Target, ribonuclease VapC from Actinomycetota: MTTAAQTRPVLVDTNVASYMLVRSGEQRALWSEHLLGRVLVIAVQTRVELLALPLTNNWGERKANRLVETLEGLPVVPVDVEVQQRYVALSAWGRRTGHAIGQPAQVADRWIAATALAHDLELATQDGHFDGIPDLKRLPAV

Starting minibinder, 63 residues: MSLSKKEYKLLKAALKDFDFEGFSPEVLMELAEYFRDVFDGVDIEDILEFFALIAKEQREAKQ

Predicted complex (target, then binder):
Amino acid sequence: MTTAAQTRPVLVDTNVASYMLVRSGEQRALWSEHLLGRVLVIAVQTRVELLALPLTNNWGERKANRLVETLEGLPVVPVDVEVQQRYVALSAWGRRTGHAIGQPAQVADRWIAATALAHDLELATQDGHFDGIPDLKRLPAV
Amino acid sequence: MSLSKKEYKLLKAALKDFDFEGFSPEVLMELAEYFRDVFDGVDIEDILEFFALIAKEQREAKQ
């Protein structure tokens, strides 16, 4: 067992996960270096969005099955009651304060933030919708 | 249900760690609308029916 500070998982959002697992190029290299040595986890909503790629891009069955197998090896944080409770709280807080995370269109980001808050995980993202959410831990910017 | 075999396999893989117990109908509807937007071309009613099937399987597994 390593110490929590050096092996604490990082929750990656859908864009960061896509850069590291599906896409190639400069962003993949930057994020791979930035996250070097960290255990990566994703929210269920990120897994949903990644698994939609074979349908939206008309991948063949073999390529689609490889993505499924890759994602089965990736730790996923379950959407349990604690995540649901944080999701509802974020919705109410965001609507009350006017923060973007409370808007109906931000369902995926709200679930991702709720996942990070429920499990006290740092979030790796480039998305400004997560700015200013109380107690949300952000991985330092790239 | 109009889900293709490919859509069904992918949705089932996506939801295997999703715990439906304790969610309100409003939260479940919001999630279904999200999945409809992610899996373009799938009716929301089919997604809700799929949720109900998975929730039933989870309840039976608890017994």

The site is a largely helical surface of the target. The binder's first helix lies along target Leu51, Pro54 and Leu55, the following loop passes target Arg47 and Val79, and the second helix reaches target Val48, Tyr87 and Trp111. Below, residues numbered up to 40 are the binder's, and higher numbers are the target's.

Structures and outcomes alike are computed, not measured, with each effect resting on a score for the predicted interface.

The first candidate, K6M, is a better predicted binder than the starting design. Lys6, in the first helix, rests against target Pro54 and Leu55 and hydrogen bonds to the Trp59 backbone. Met6 keeps Leu55 and trades the others for Glu61 and Ala64. An uncharged, flexible chain may suit this partly nonpolar patch, and the candidate becomes the current lead.

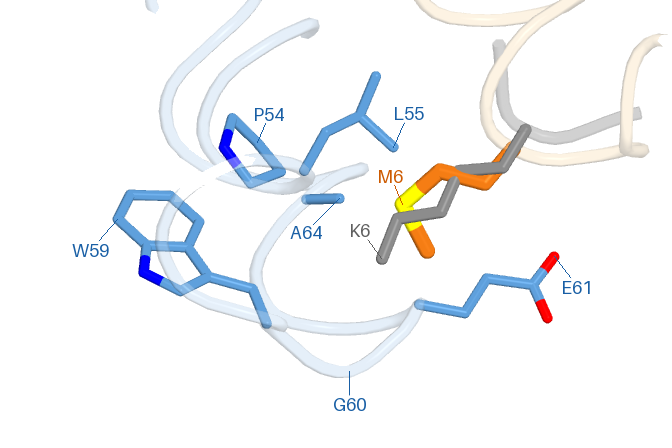
K6M near target Pro54, Leu55, Glu61 and Ala64, with the old side chain gray, the new one orange and target residues blue. Throughout, dashed lines are the polar contacts of just the one model drawn; the discussion ignores those that don't recur across predictions.

F23Q, in the loop, is inferior by the score. Phe23 lies against target Gln84, whereas Gln23 hydrogen bonds to it and to the Val79 backbone. Such bonds must repay the cost of shedding water, and here they may not make up for lost nonpolar contact.

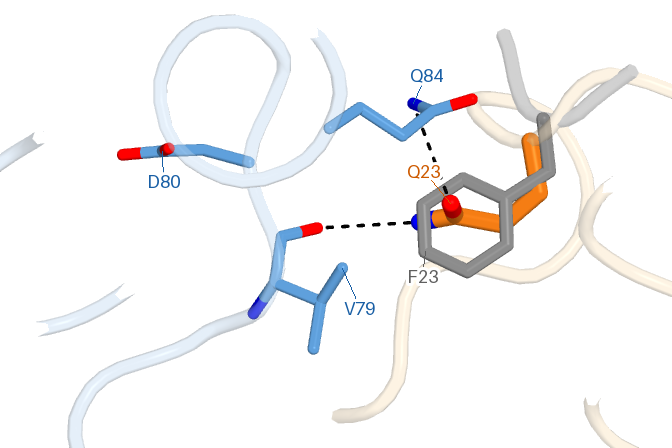
F23Q beside target Val79, Asp80 and Gln84.

At the same position, F23M is predicted to boost binding and is carried forward. Methionine touches Gln84 just as phenylalanine does, while binder Leu31 loses contact with Trp111. The contacts do not explain the gain, though a pliable nonpolar chain may fit more easily.

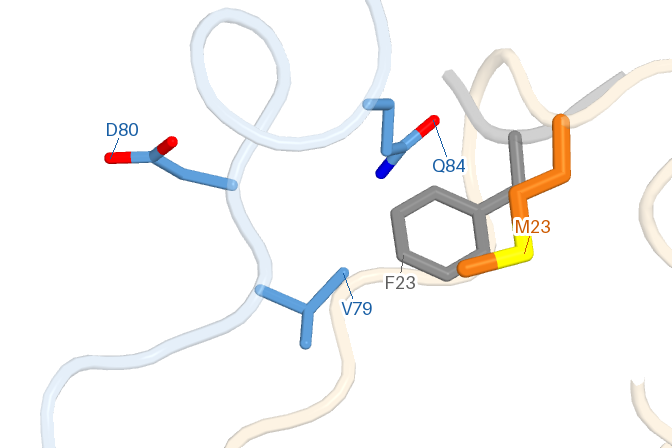
F23M beside target Val79, Asp80 and Gln84.

Combining M6F, E7V and Y34V gives a far poorer predicted binder, which the model cannot place with confidence. In the lead, Met6 and Glu7 both touch target Leu55, while Tyr34 spreads from the second helix over Gln45, Val48, Glu49, Val107 and Ala108, hydrogen bonding to Glu49 and the Gln45 backbone. Valine has neither that reach nor a hydroxyl, making Y34V a plausible but unproven culprit.

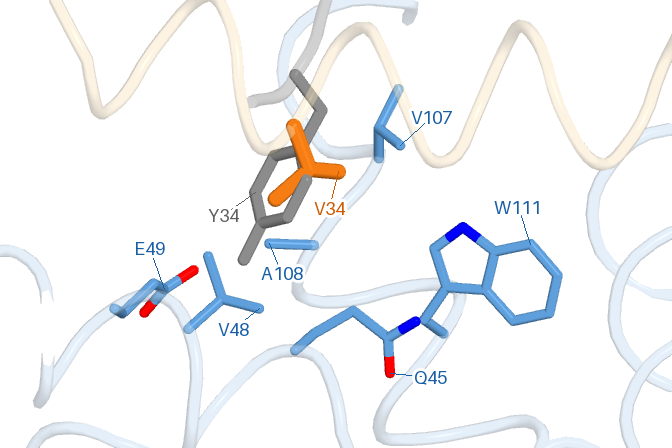
Y34V amid target Gln45, Val48, Glu49, Val107 and Ala108.

D17L is predicted to diminish binding sharply, again leaving no reliable pose. Asp17, in the loop, forms a salt bridge with target Arg47, touches Pro78 and pairs its backbone with that of Val79. Leucine cannot supply the negative charge, which suggests that the salt bridge anchors the loop.

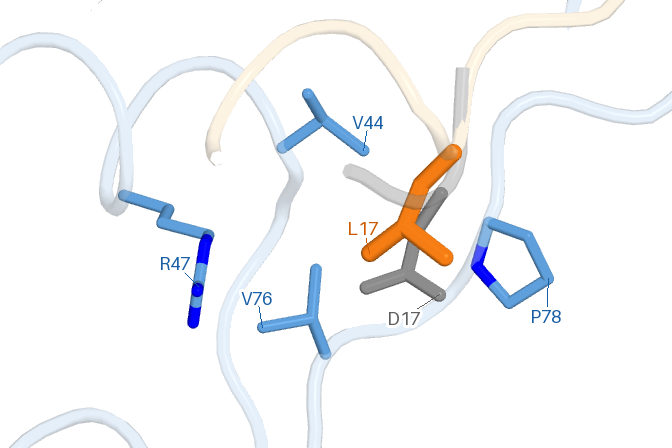
D17L near target Val44, Arg47 and Pro78.

The candidate with A14N is far inferior by the score. Ala14, late in the first helix, sits against target Val48 and makes a backbone hydrogen bond to Arg47. Asparagine adds hydrogen bonds to both, but contacts shift elsewhere: binder Leu10 moves from Pro54 to Leu51, Glu30 leaves Val107 and Phe39 leaves Leu51. The space may be too tight for a larger, polar group.

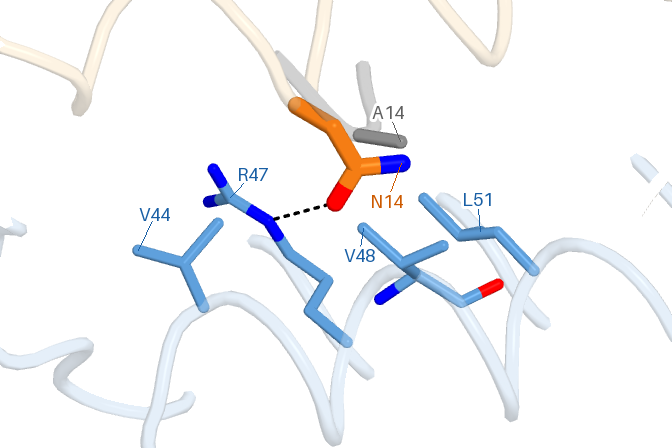
A14N among target Val44, Arg47, Val48 and Leu51.

Together, E7F, K9R and L10M yield a poorer predicted binder. Phe7 adds target Leu51 to its Leu55 contact, but Arg9 drops the hydrogen bond from Lys9 to Asn65, and Met10 exchanges Pro54 and Leu55 for Leu51 and Val68. Met6 and Ala14 also lose contacts, so the first helix seems to sit differently, though no single swap can be blamed.

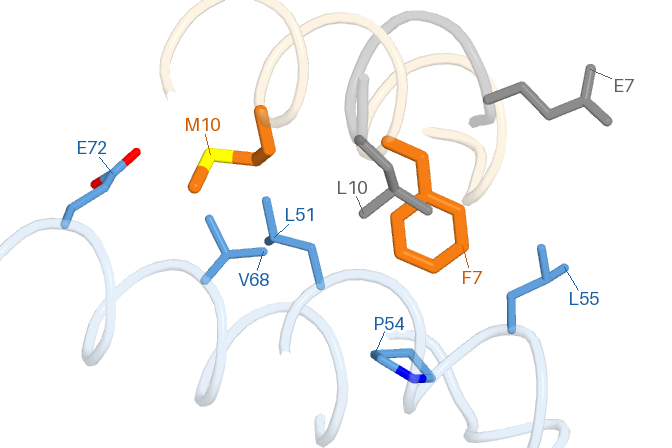
L10M and E7F near target Leu51, Pro54, Leu55 and Val68, with the old binder laid onto the new pose.

L10F alone is predicted to diminish binding. The ring keeps leucine's partners, Pro54 and Leu55, and adds Leu51, Ala64 and Val68. However, Met6 loses Ala64, and Tyr34 loses Val48 and its bond to Gln45. Extra bulk in one place may unseat the binder in another.

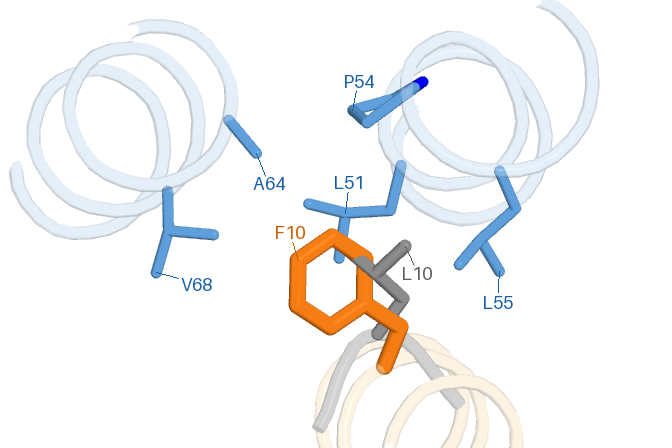
L10F among target Leu51, Pro54, Leu55, Ala64 and Val68.

K16R leaves predicted binding essentially unchanged, and the lead stays. Lys16, at the start of the loop, only grazes target Arg47. Arginine gains a salt bridge with Glu72 but brings its positive charge near Arg47, so attraction and repulsion may cancel.

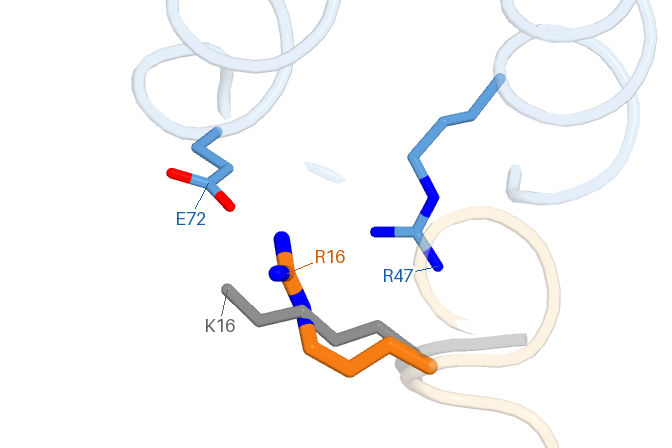
K16R with target Arg47 and Glu72.

The pair A13V and K16Y is inferior by the score. Val13 repeats alanine's contact with Leu51 and backbone bond to Arg47, while Tyr16 hardly meets the target. Phe18 and Met23 gain contact with Trp111, but Tyr34 loses both hydrogen bonds and its contact with Val48. Those losses may be the cost, and either swap could cause them.

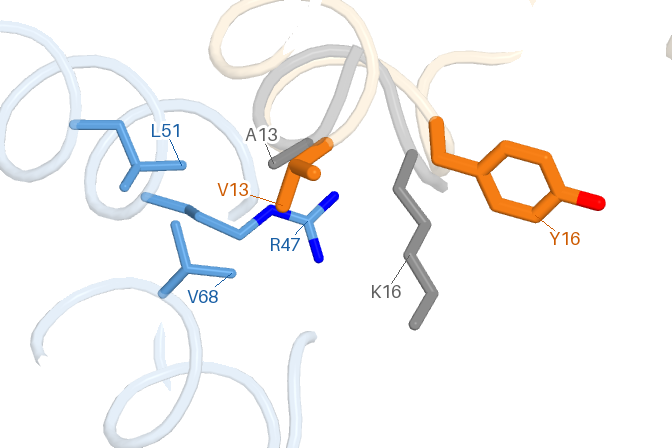
A13V and K16Y near target Arg47, Leu51 and Val68.

With M6Q and F18V, the candidate is about level by the score and is not kept. Gln6 retains only Leu55 among methionine's partners, and Val18, in the loop, keeps Val79 but no longer reaches Val44. Smaller contacts come and go elsewhere. Both swaps may be harmless, or their effects may offset each other.

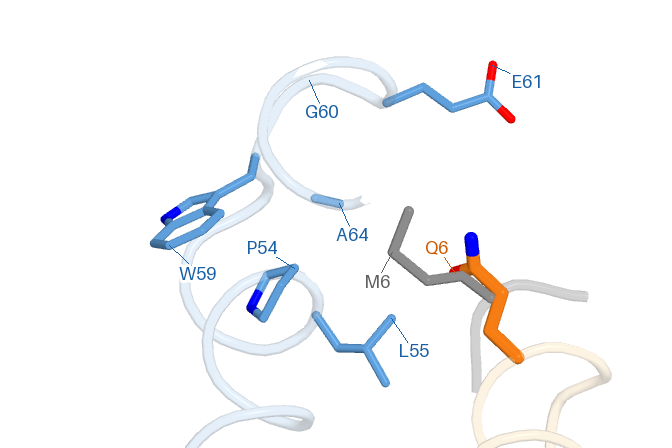
M6Q near target Pro54, Leu55, Glu61 and Ala64.

Pairing F18V with V27L gives a better predicted binder, and both enter the current lead. Val18 again holds only Val79. In the second helix, Val27 touches just Trp111, whereas the longer Leu27 also reaches Gln84, Tyr87 and Val88. Leu31 regains Trp111, although Glu30 loses Val107. Fuller coverage of this aromatic patch is a likely explanation, but V27L is not tested alone.

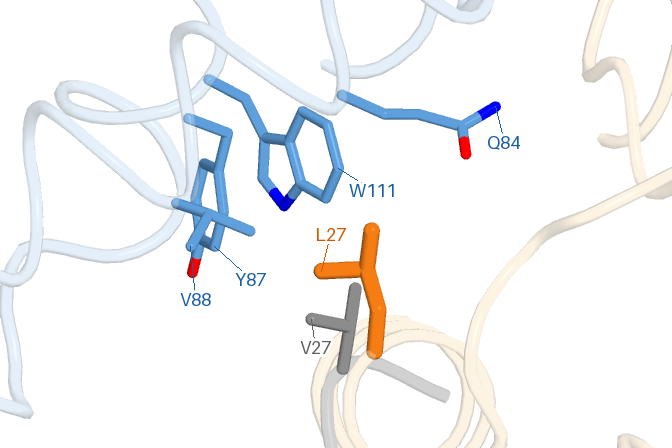
V27L against target Gln84, Tyr87, Val88 and Trp111.

M23L makes a far poorer predicted binder. Both side chains touch target Gln84, so the contacts leave the drop unexplained. Given the results for phenylalanine and glutamine, this position may prefer a chain that is both nonpolar and unbranched.

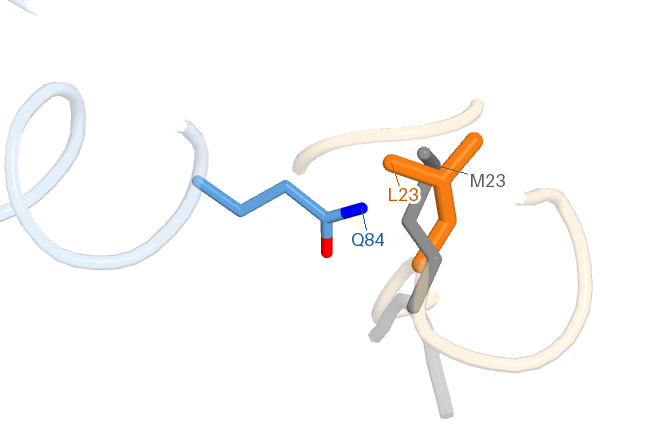
M23L beside target Gln84.

Predicted binding diminishes with A13Q. Glutamine preserves the backbone bond to Arg47 and extends to Leu51 and Val68. Its polar amide gains no hydrogen bond among these nonpolar neighbors, which may explain why more contact does not help.

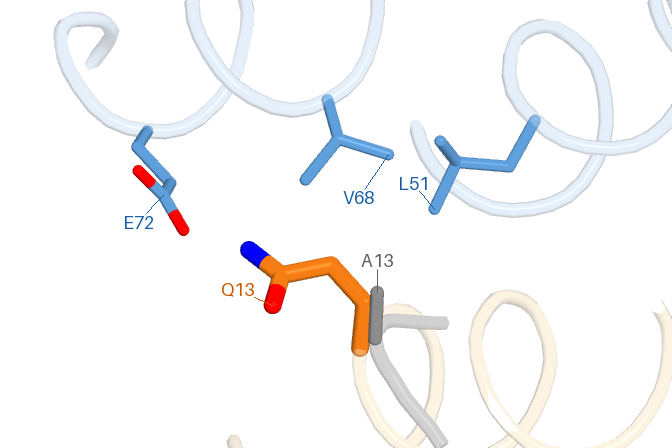
A13Q near target Leu51, Val68 and Glu72.

The combination of K16R, D19N and D40K is superior by the score and becomes the current lead. Arg16, still close to Arg47, gains a backbone bond to it and a salt bridge with Glu72. Asn19 keeps aspartate's backbone-mediated bonds to Val79 and Gln84, and position 40, in a later loop, makes no lasting target contact before or after. Since K16R alone was neutral earlier, removing negative charge may contribute, perhaps near target Asp80, but the swaps share the credit.

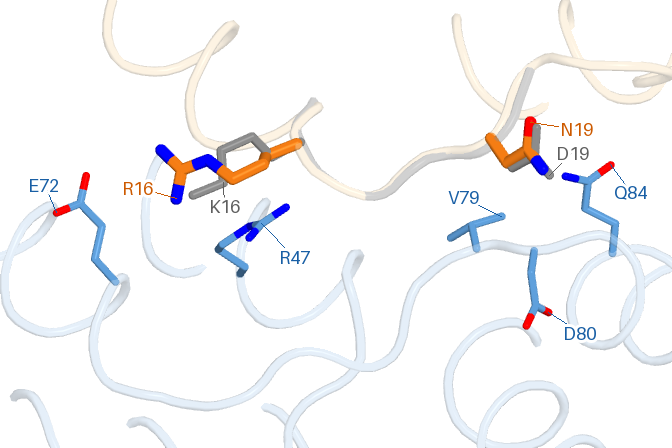
D19N and K16R near target Arg47, Glu72, Val79, Asp80 and Gln84.

A candidate carrying L15Y, R16D and L31W is predicted to diminish binding greatly. Position 15 only brushes Arg47 as either residue, and Asp16 forfeits the Glu72 salt bridge. Trp31 adds Val44, Gln45 and Val79 to leucine's Trp111 contact, while Asn19 loses both backbone bonds and Leu27 loses Val88. The large ring may displace the loop, though the charge reversal could also matter.

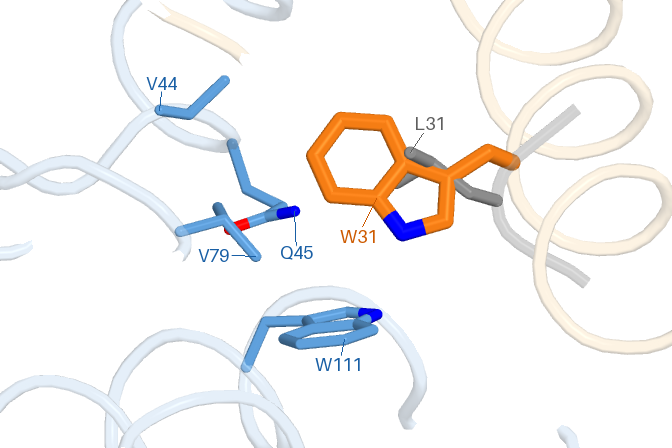
L31W among target Val44, Gln45, Val79 and Trp111.

The best design carries K6M, K16R, F18V, D19N, F23M, V27L and D40K. It has a confidently modelled interface and is a far better predicted binder than the start.

Its sequence: MSLSKMEYKLLKAALRDVNFEGMSPELLMELAEYFRDVFKGVDIEDILEFFALIAKEQREAKQ

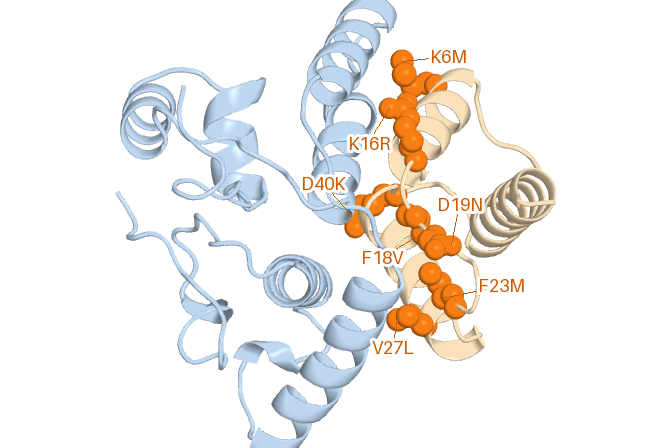
The final complex, with the target pale blue, the binder pale orange and side chains that differ from the start as orange spheres.

Against this target, the predictions favor moderately sized nonpolar side chains around a few polar anchors. In the binder's first helix, that means methionine at 6 and leucine at 10 over target Leu55, with small alanines at 13 and 14. In the loop, they favor aspartate at 17 for target Arg47, methionine at 23 against Gln84, and a backbone able to bond to Val79. The best design also has arginine at 16 facing Glu72, leucines at 27 and 31 on Trp111, and tyrosine at 34 bonded to Glu49, although the evidence for these comes from combined swaps.

The predictions argue against leucine at 17 or 23, glutamine at 13 or 23, asparagine at 14, and a ring at 10 or possibly 31. Added contacts often accompany poorer predicted binding here, so judge each swap by what it may disturb as well as by what it touches.